Side-chain edits in an antibody Fv against an AsnC family regulator

The target was an AsnC family transcriptional regulator from Paracoccaceae: MRAVFVQFRCTPGRTYEVADAIYDREVVSELYSTSGEYDLLAKVYIPEEEDVGRFLSDRLFDIPGIVRTLTTMTFRAF

The starting antibody Fv, numbered sequentially along each chain, was: VH: QVQLQQSGTELVMPGASVKMSCKASGYTSTQVNYHWVKQRPGQGLEWIGSIDLGTGDTSHNEKFKGKATLTVDESSSTAYMQLSSLTSEDSAVYFCSRSYLLVRVLRYWGQGTSVTVSS VL: DIVLTQSPAILSVSPGERVSFSCRASQNIGNNLHWYQQRTNESPRLIIKYVTTLLSGIPSRFSGSGSGTDFTLSINSVESEDIADYYCQQGESLPLTFGGGTKLELK

The two are predicted to dock like this:
């Protein structure tokens, strides 16, 4: 398992509905509401063999109310 | 699937305290809230409060501050509620429920703990 | 506190009839309104979240609508297994609150 971070910008007024849908996909270990250009920050554990872009697209990005995303890859924890 | 198992029926004297438990089984995350809900016989549902499993932070319905004390044991995924200074008004079924941390949808429910305060 | 008013208190219907449950909020709660079914001597069960989203395993005869302050749960053809109390609940602000419930019974 490797960790990646995904930020979600949501349709105004739908952030918590989107958060609930994200939780239900059962792929997110941690989810936070945030300020700034994005509304949600998720920590996602992905199997080492999986393509990150395909894994996220197949499981998260079809949720209604997501406007855009930003995925941050990680290499080493300090 | 997540299942919530609550402790058994309590028959208690007025003025006593009772502590009940709610244990989750199946896959469990620490990013959850446990909620407690009161239902008197033939009555509706009343939210008592909630506790964050990971931090122990609580929120209470003001009506139940001082009556209900909420705690958790994170390592066992178990939530507890203690009711103090029991009166006949406290005779009810008490449900635990679990929600995801950022949302307030009561998704999973325990079977309820019946408390009867004899007078 | 946000008050949820459910009406009517009791719905008496024949099997196969369409039935609607009303829930009115004392202030705007957007779509943060959820529906629960409680059969006699059972725990509440979440059936609809965020007004319209059916939970897995809930029959398609159940549906929800509304927004803001006025919300409706509908069953388009009542079956005997649907006999229960139905509660709405708001998640917009603490304390969480439930409506007083509507009892569905057969004629």
């Amino acid at each position: 398992m490797r960790a990646v971070f995904v930020q979600f910008r949501c349709t105004p007024g739908r952030t918590y509905e989107v958060a609930d849908a994200i939780y239900d996909r059962e792929v997110v270990s941690e989810l936070y509401s945030t300020s700034g250009e994005y509304d949600l920050l998720a920590k996602v554990y992905i199997p080492e063999e999986e393509d990150v872009g395909r894994f996220l697209s197949d499981r998260l990005f079809d949720i209604p109310g997501i406007v855009r995303t930003l995925t941050t890859m990680t290499f080493r924890a300090f | 699937q997540v299942q919530l198992q609550q402790s058994g029926t309590e028959l208690v004297m007025p003025g006593a305290s009772v502590k009940m438990s709610c244990k989750a089984s199946g896959y469990t995350s620490t990013q959850v809230n446990y909620h407690w809900v009161k239902q008197r016989p033939g009555q509706g549902l009343e939210w008592i409060g909630s506790i964050d499993l990971g931090t122990g932070d609580t929120s209470h319905n003001e009506k139940f501050k001082g009556k209900a004390t909420l705690t958790v044991d994170e390592s066992s995924s178990t939530a507890y509620m203690q009711l103090s200074s029991l009166t006949s008004e406290d005779s009810a079924v008490y449900f635990c429920s679990r929600s995801y941390l950022l949302v307030r949808v009561l998704r999973y429910w325990g079977q309820g703990t019946s408390v009867t305060v004899s007078s | 506190d946000i008050v949820l008013t459910q009406s009517p208190a009791i719905l008496s219907v024949s099997p196969g009839e369409r039935v609607s449950f009303s829930c009115r909020a004392s202030q705007n709660i957007g779509n943060n309104l959820h529906w629960y079914q409680q059969r006699t001597n059972e725990s509440p069960r979440l059936i609809i979240k965020y007004v319209t989203t059916l939970l897995s395993g809930i029959p398609s005869r159940f549906s929800g609508s509304g927004s803001g302050t006025d919300f409706t749960l509908s069953i388009n053809s009542v079956e005997s297994e649907d006999i229960a109390d139905y509660y709405c609940q708001q998640g917009e602000s603490l304390p969480l609150t439930f409506g007083g419930g509507t009892k569905l019974e057969l004629k």

Every structure and binding effect described here was predicted by computation rather than measured.

The first variant, heavy-chain Q31->M/L102->I, was a poorer predicted binder than the start, which remained the working design. Q31 had hydrogen-bonded to the backbone of target L31, and L102 had rested against target Y23, L31 and Y32. Methionine lacks glutamine's bonding amide, but the variant could not be placed reliably, leaving the cause open.

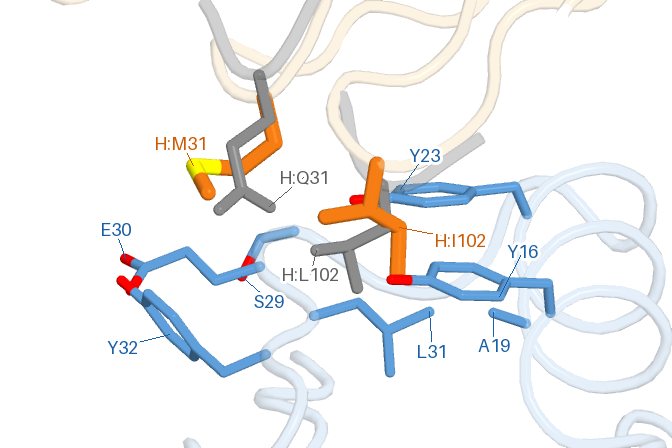
Heavy-chain Q31->M/L102->I near target Y23, E30 and L31, with old side chains gray, new ones orange and target residues blue. Only one of the repeated predictions is pictured each time, with dashes for its possible hydrogen bonds; the text counts only contacts that most of the models share.

Heavy-chain Y34->F/Y100->K/L101->T/L102->I ranked far worse. Y100 had lain against target Y23 and hydrogen-bonded to D24, whereas Y34 and L101 had made little or no contact. No dependable structure emerged to show what replaced these interactions.

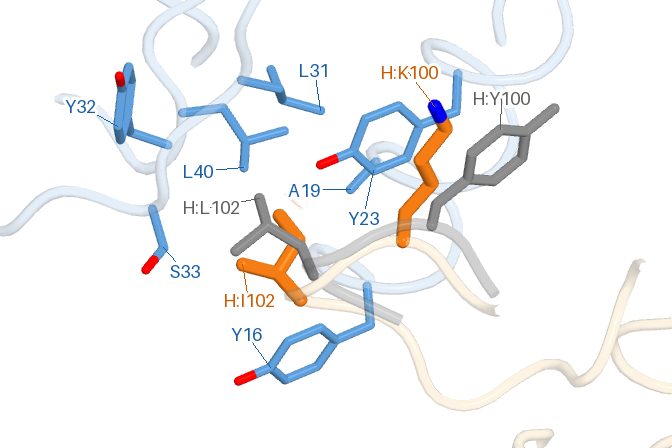
Heavy-chain Y100->K/L102->I beside target Y23, L31 and Y32.

With heavy-chain L102->I and light-chain G30->Y/Y50->F, predicted binding was stronger, and this became the working design. I102 kept leucine's contacts, including a backbone hydrogen bond to target Y23, and added target A19 and S33. Neighbouring heavy-chain V103 gained target A19 and Y23. Light-chain F50 retained target E17 and D20 while reaching Y16, and Y30 grazed target G13. Broader nonpolar packing plausibly helped, although no edit could be credited alone.

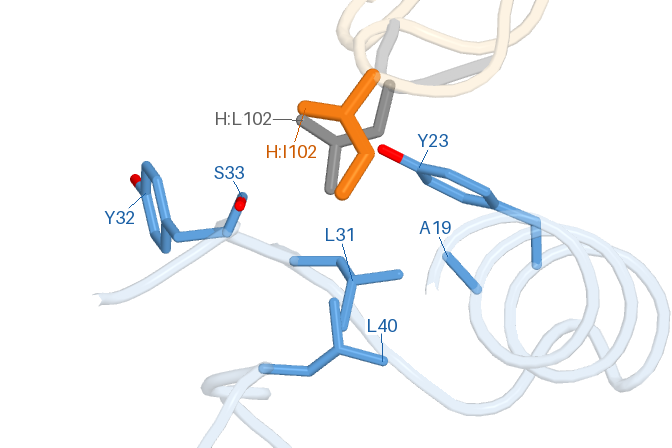
Heavy-chain L102->I among target A19, Y23, L31, Y32 and S33.

Heavy-chain I102->W with light-chain Y30->E weakened predicted binding. The new geometry was uncertain, but tryptophan may have been too bulky for the space isoleucine filled between the target's helix (A19, Y23) and strand (L31 to S33).

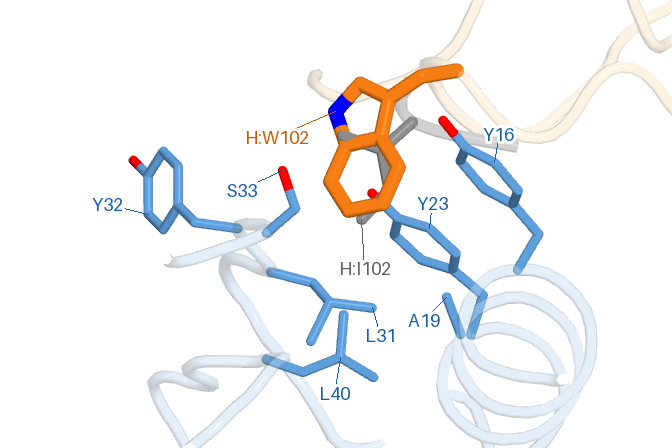
Heavy-chain I102->W with target A19, Y23, L31 and Y32.

Heavy-chain R107->K with light-chain Y30->S/F50->N also ranked worse. R107 had formed salt bridges with target D20 and D24, and F50 had covered target Y16, E17 and D20. Since lysine preserved the charge, the loss of aromatic surface was a plausible cause, though there was no reliable model to support it.

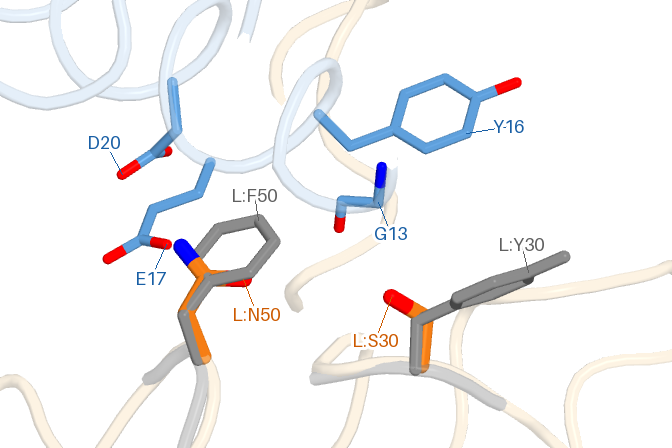
Light-chain Y30->S/F50->N, overlaid on the earlier design's pose, near target G13, Y16, E17 and D20.

Combining heavy-chain G56->S/Y100->H/I102->L with light-chain F50->Y gave a much poorer predicted binder. It reversed the substitutions that had extended packing to target A19, S33 and Y16, and replaced the tyrosine bonded to target D24. Either loss could have mattered; the resulting contacts were unresolved.

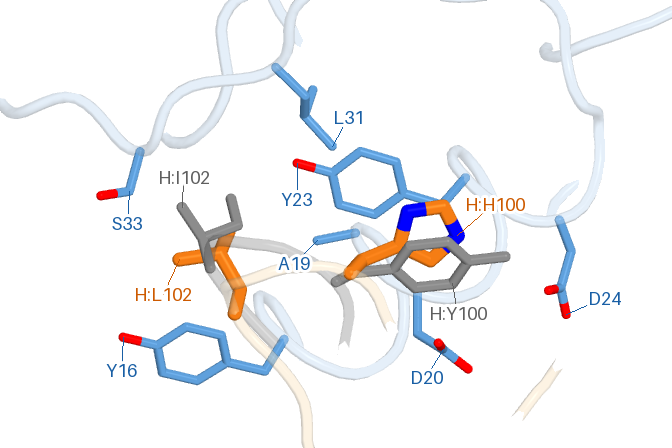
Heavy-chain Y100->H/I102->L near target A19, Y23, D24 and S33.

Predicted binding was far weaker for heavy-chain Y27->W/L101->I/I102->H, which found no clear placement. Of the residues replaced, only I102 had been closely engaged, suggesting that a polar imidazole suited the patch around target A19, Y23 and L31 poorly.

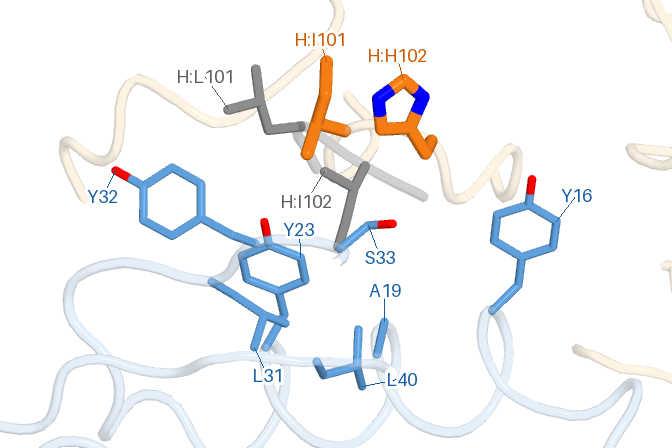
Heavy-chain L101->I/I102->H beside target A19, Y23 and L31.

The variant with heavy-chain I102->P/V103->L and light-chain N32->F/F50->M ranked worse. It altered much of the packing along the target helix from Y16 to Y23, and its own arrangement was uncertain. Proline restricts the backbone and may have disturbed the hydrogen bond from heavy-chain position 102 to target Y23.

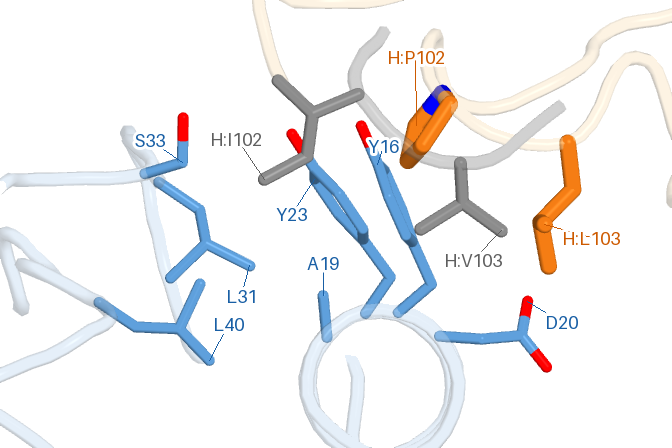
Heavy-chain I102->P/V103->L with target A19, D20, Y23 and L31.

Heavy-chain Y34->F/Y100->K/L101->T with light-chain E92->Q was a better predicted binder and was carried forward. K100 stayed against target Y23 without tyrosine's bond to D24. Heavy-chain I102 and light-chain N32 gained packing against target Y16, but I102 lost target A19 and its bond to Y23, and light-chain N31 lost its bond to target E17. These exchanges did not readily explain the gain, although removing a negative charge near an acidic helix may have helped. The same heavy chain had fared far worse with the original light chain, so its effect depended on its partner.

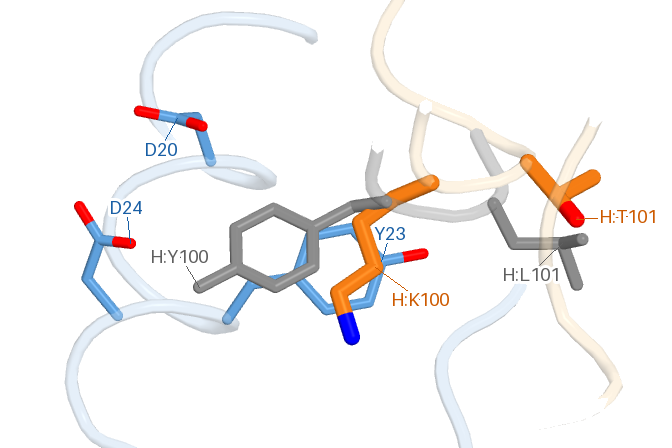
Heavy-chain Y100->K/L101->T facing target D20, Y23 and D24.

Heavy-chain Q31->M/R104->L strengthened predicted binding and gave the next working design. M31 traded glutamine's hydrogen bond for packing across target Y23, S29 and E30, as suits a flexible nonpolar side chain. L104 gave up arginine's marginal contact with target Y16, and the recently gained packing on Y16 receded. Meanwhile, heavy-chain K100 formed salt bridges with target D20 and D24 and a hydrogen bond to the D20 backbone. Both packing and charge pairing may have contributed, but the edits were not separated.

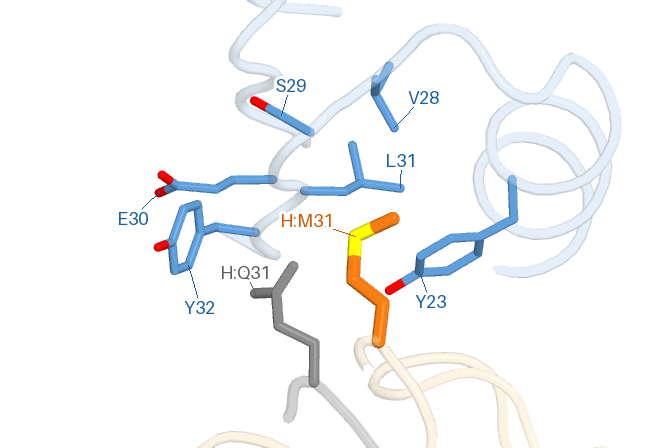
Heavy-chain Q31->M near target Y23, S29, E30 and L31.

Heavy-chain V103->Y with light-chain F50->M/G91->S ranked much worse and yielded no trustworthy complex. V103 had fitted against target A19, D20 and Y23, where tyrosine may have been too large, while methionine removed the flat ring lying over target Y16 and E17.

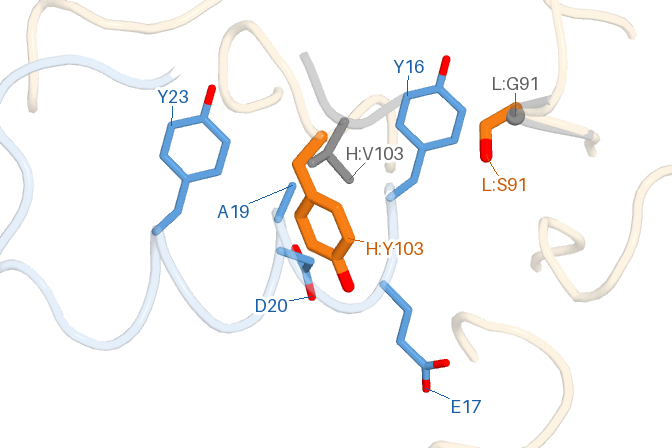
Heavy-chain V103->Y and light-chain G91->S, overlaid on the earlier design's pose, near target Y16, A19, D20 and Y23.

Light-chain N32->H/G91->V made predicted binding far weaker. Both original residues had only brushed target Y16, and neither replacement did so. Farther away, heavy-chain M31 exchanged target Y23 and S29 for Y32, and heavy-chain K100 lost its bond to the target D20 backbone. Added bulk at the margin may thus have disturbed the central fit.

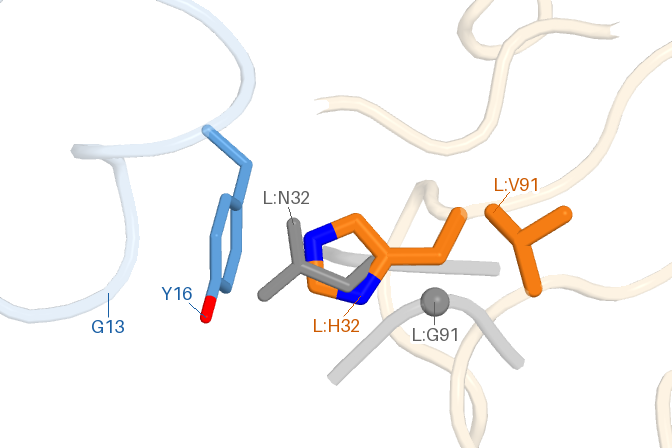
Light-chain N32->H/G91->V beside target G13 and Y16.

Heavy-chain M31->Q/K100->R with light-chain Y30->G was a far poorer predicted binder, and the antibody shifted on the target. Q31 recovered its bond to the target L31 backbone but gave up methionine's packing. R100 hydrogen-bonded to target Y23 instead of pairing with D20 and D24, and G30 lost tyrosine's contacts with target P12 and G13. The new hydrogen bonds apparently did not compensate.

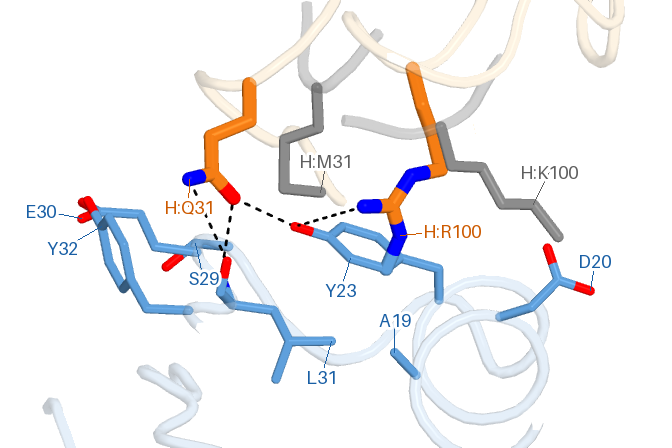
Heavy-chain M31->Q/K100->R with target D20, Y23, E30 and L31.

Heavy-chain K100->R with light-chain Y30->D/F50->Y likewise ranked far worse. Its contacts could not be assigned, but it replaced the lysine paired with target D20 and D24, removed the ring against target P12 and G13, and added a hydroxyl where F50 had met the helix.

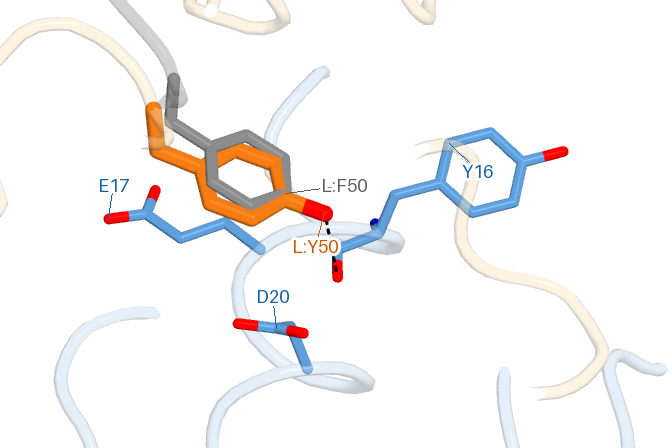
Light-chain F50->Y beside target Y16, E17 and D20.

Heavy-chain N33->A/R107->D with light-chain L96->I ranked better and became the working design. None of these positions touched the target consistently before or after, R107 having already lost its salt bridges. Elsewhere, light-chain Y30 merely lost target P12, so the contacts did not explain the improvement.

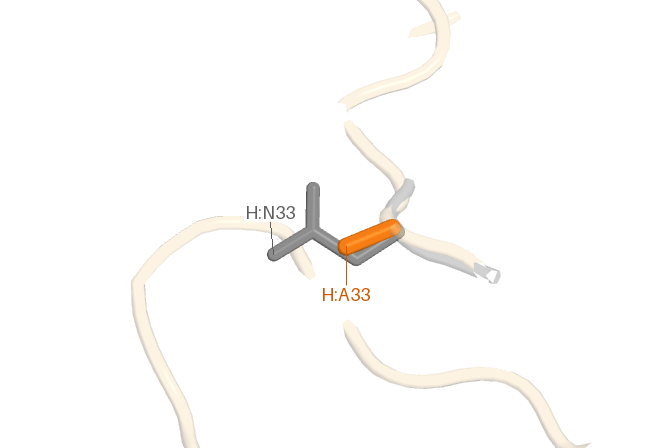
Heavy-chain N33->A, with no target residue near enough to be drawn.

For heavy-chain M31->V/I102->F with light-chain N31->D/F50->H, predicted binding was much weaker. M31, I102 and F50 had all supplied packing, and light-chain N31 was by then bonded to target E17 again. Aspartate might have repelled that glutamate, and valine lacks methionine's reach, but the structure was too uncertain to tell.

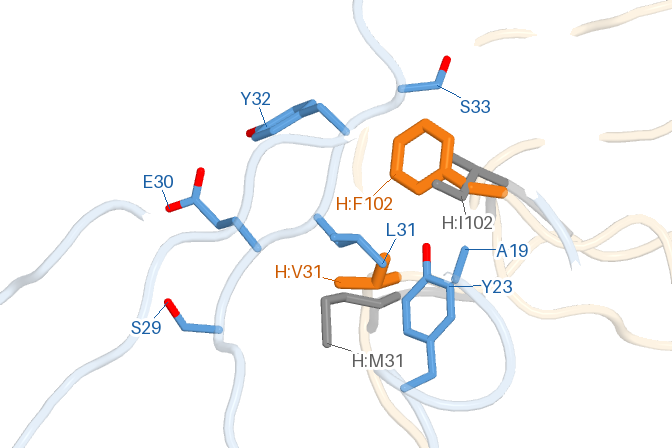
Heavy-chain M31->V/I102->F, overlaid on the earlier design's pose, near target Y23, S29, E30 and Y32.

Heavy-chain V103->A with light-chain Y30->R/N32->L/G91->N produced a far poorer predicted binder, with no settled orientation. Alanine probably covered less of target A19 and Y23 than valine had, while the light-chain edits may have upset the fit around target G13 and Y16.

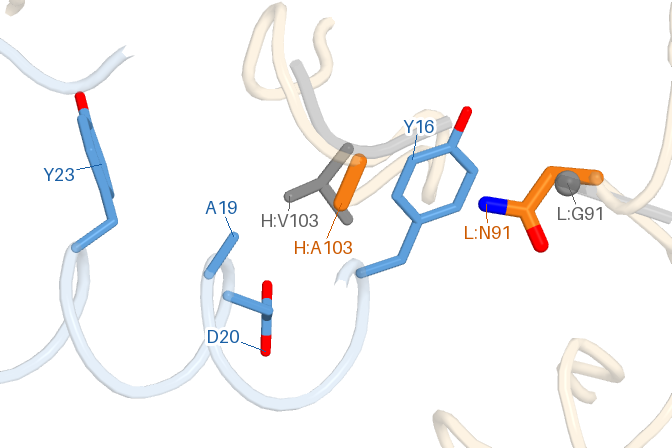
Heavy-chain V103->A and light-chain G91->N near target Y16, A19, D20 and Y23.

Heavy-chain K100->R/V103->A ranked worse. R100 still lay against target Y23 but made none of lysine's bonds to D20 and D24, and A103 kept target D20 while losing A19 and Y23. Heavy-chain I102 gained target Y16 and L40, apparently too little to offset the lost charge pairing and packing.

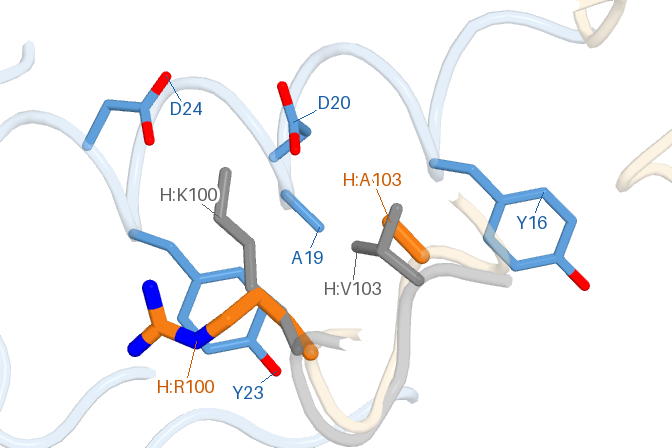
Heavy-chain K100->R/V103->A facing target A19, D20, Y23 and D24.

The best design overall carried heavy-chain Q31->M/N33->A/Y34->F/Y100->K/L101->T/L102->I/R104->L/R107->D and light-chain G30->Y/Y50->F/E92->Q/L96->I. It ranked far better than the start, and its interface was modelled with confidence.

Its sequence was: VH: QVQLQQSGTELVMPGASVKMSCKASGYTSTMVAFHWVKQRPGQGLEWIGSIDLGTGDTSHNEKFKGKATLTVDESSSTAYMQLSSLTSEDSAVYFCSRSKTIVLVLDYWGQGTSVTVSS VL: DIVLTQSPAILSVSPGERVSFSCRASQNIYNNLHWYQQRTNESPRLIIKFVTTLLSGIPSRFSGSGSGTDFTLSINSVESEDIADYYCQQGQSLPITFGGGTKLELK

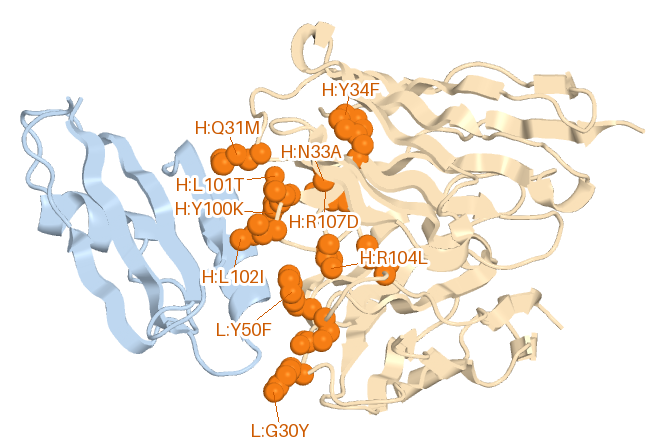
The final complex, with the target pale blue, the binder pale orange and side chains that differ from the start as orange spheres.

The predictions favored a binder that met the target's acidic helix with positive charge and the adjoining nonpolar surface with closely fitting side chains. Heavy-chain K100 and light-chain K49 paired with target D20 and D24. Heavy-chain I102 and V103 supplied compact, branched groups around target A19 and Y23, and heavy-chain M31 stretched from target Y23 across V28, S29 and E30. On the light chain, the favored residues were aromatic F50 over target Y16, E17 and D20, aromatic Y30 against target G13, and neutral N31 bonding to target E17.

The predictions disfavored variants with arginine at heavy-chain 100, ring-bearing residues at 102, or larger or smaller replacements for V103. The same held for replacing light-chain Y30 or F50, or adding bulk at light-chain G91. Because edits always came in groups, and some fared differently in different backgrounds, these preferences are best read as features of a combination rather than independent rules.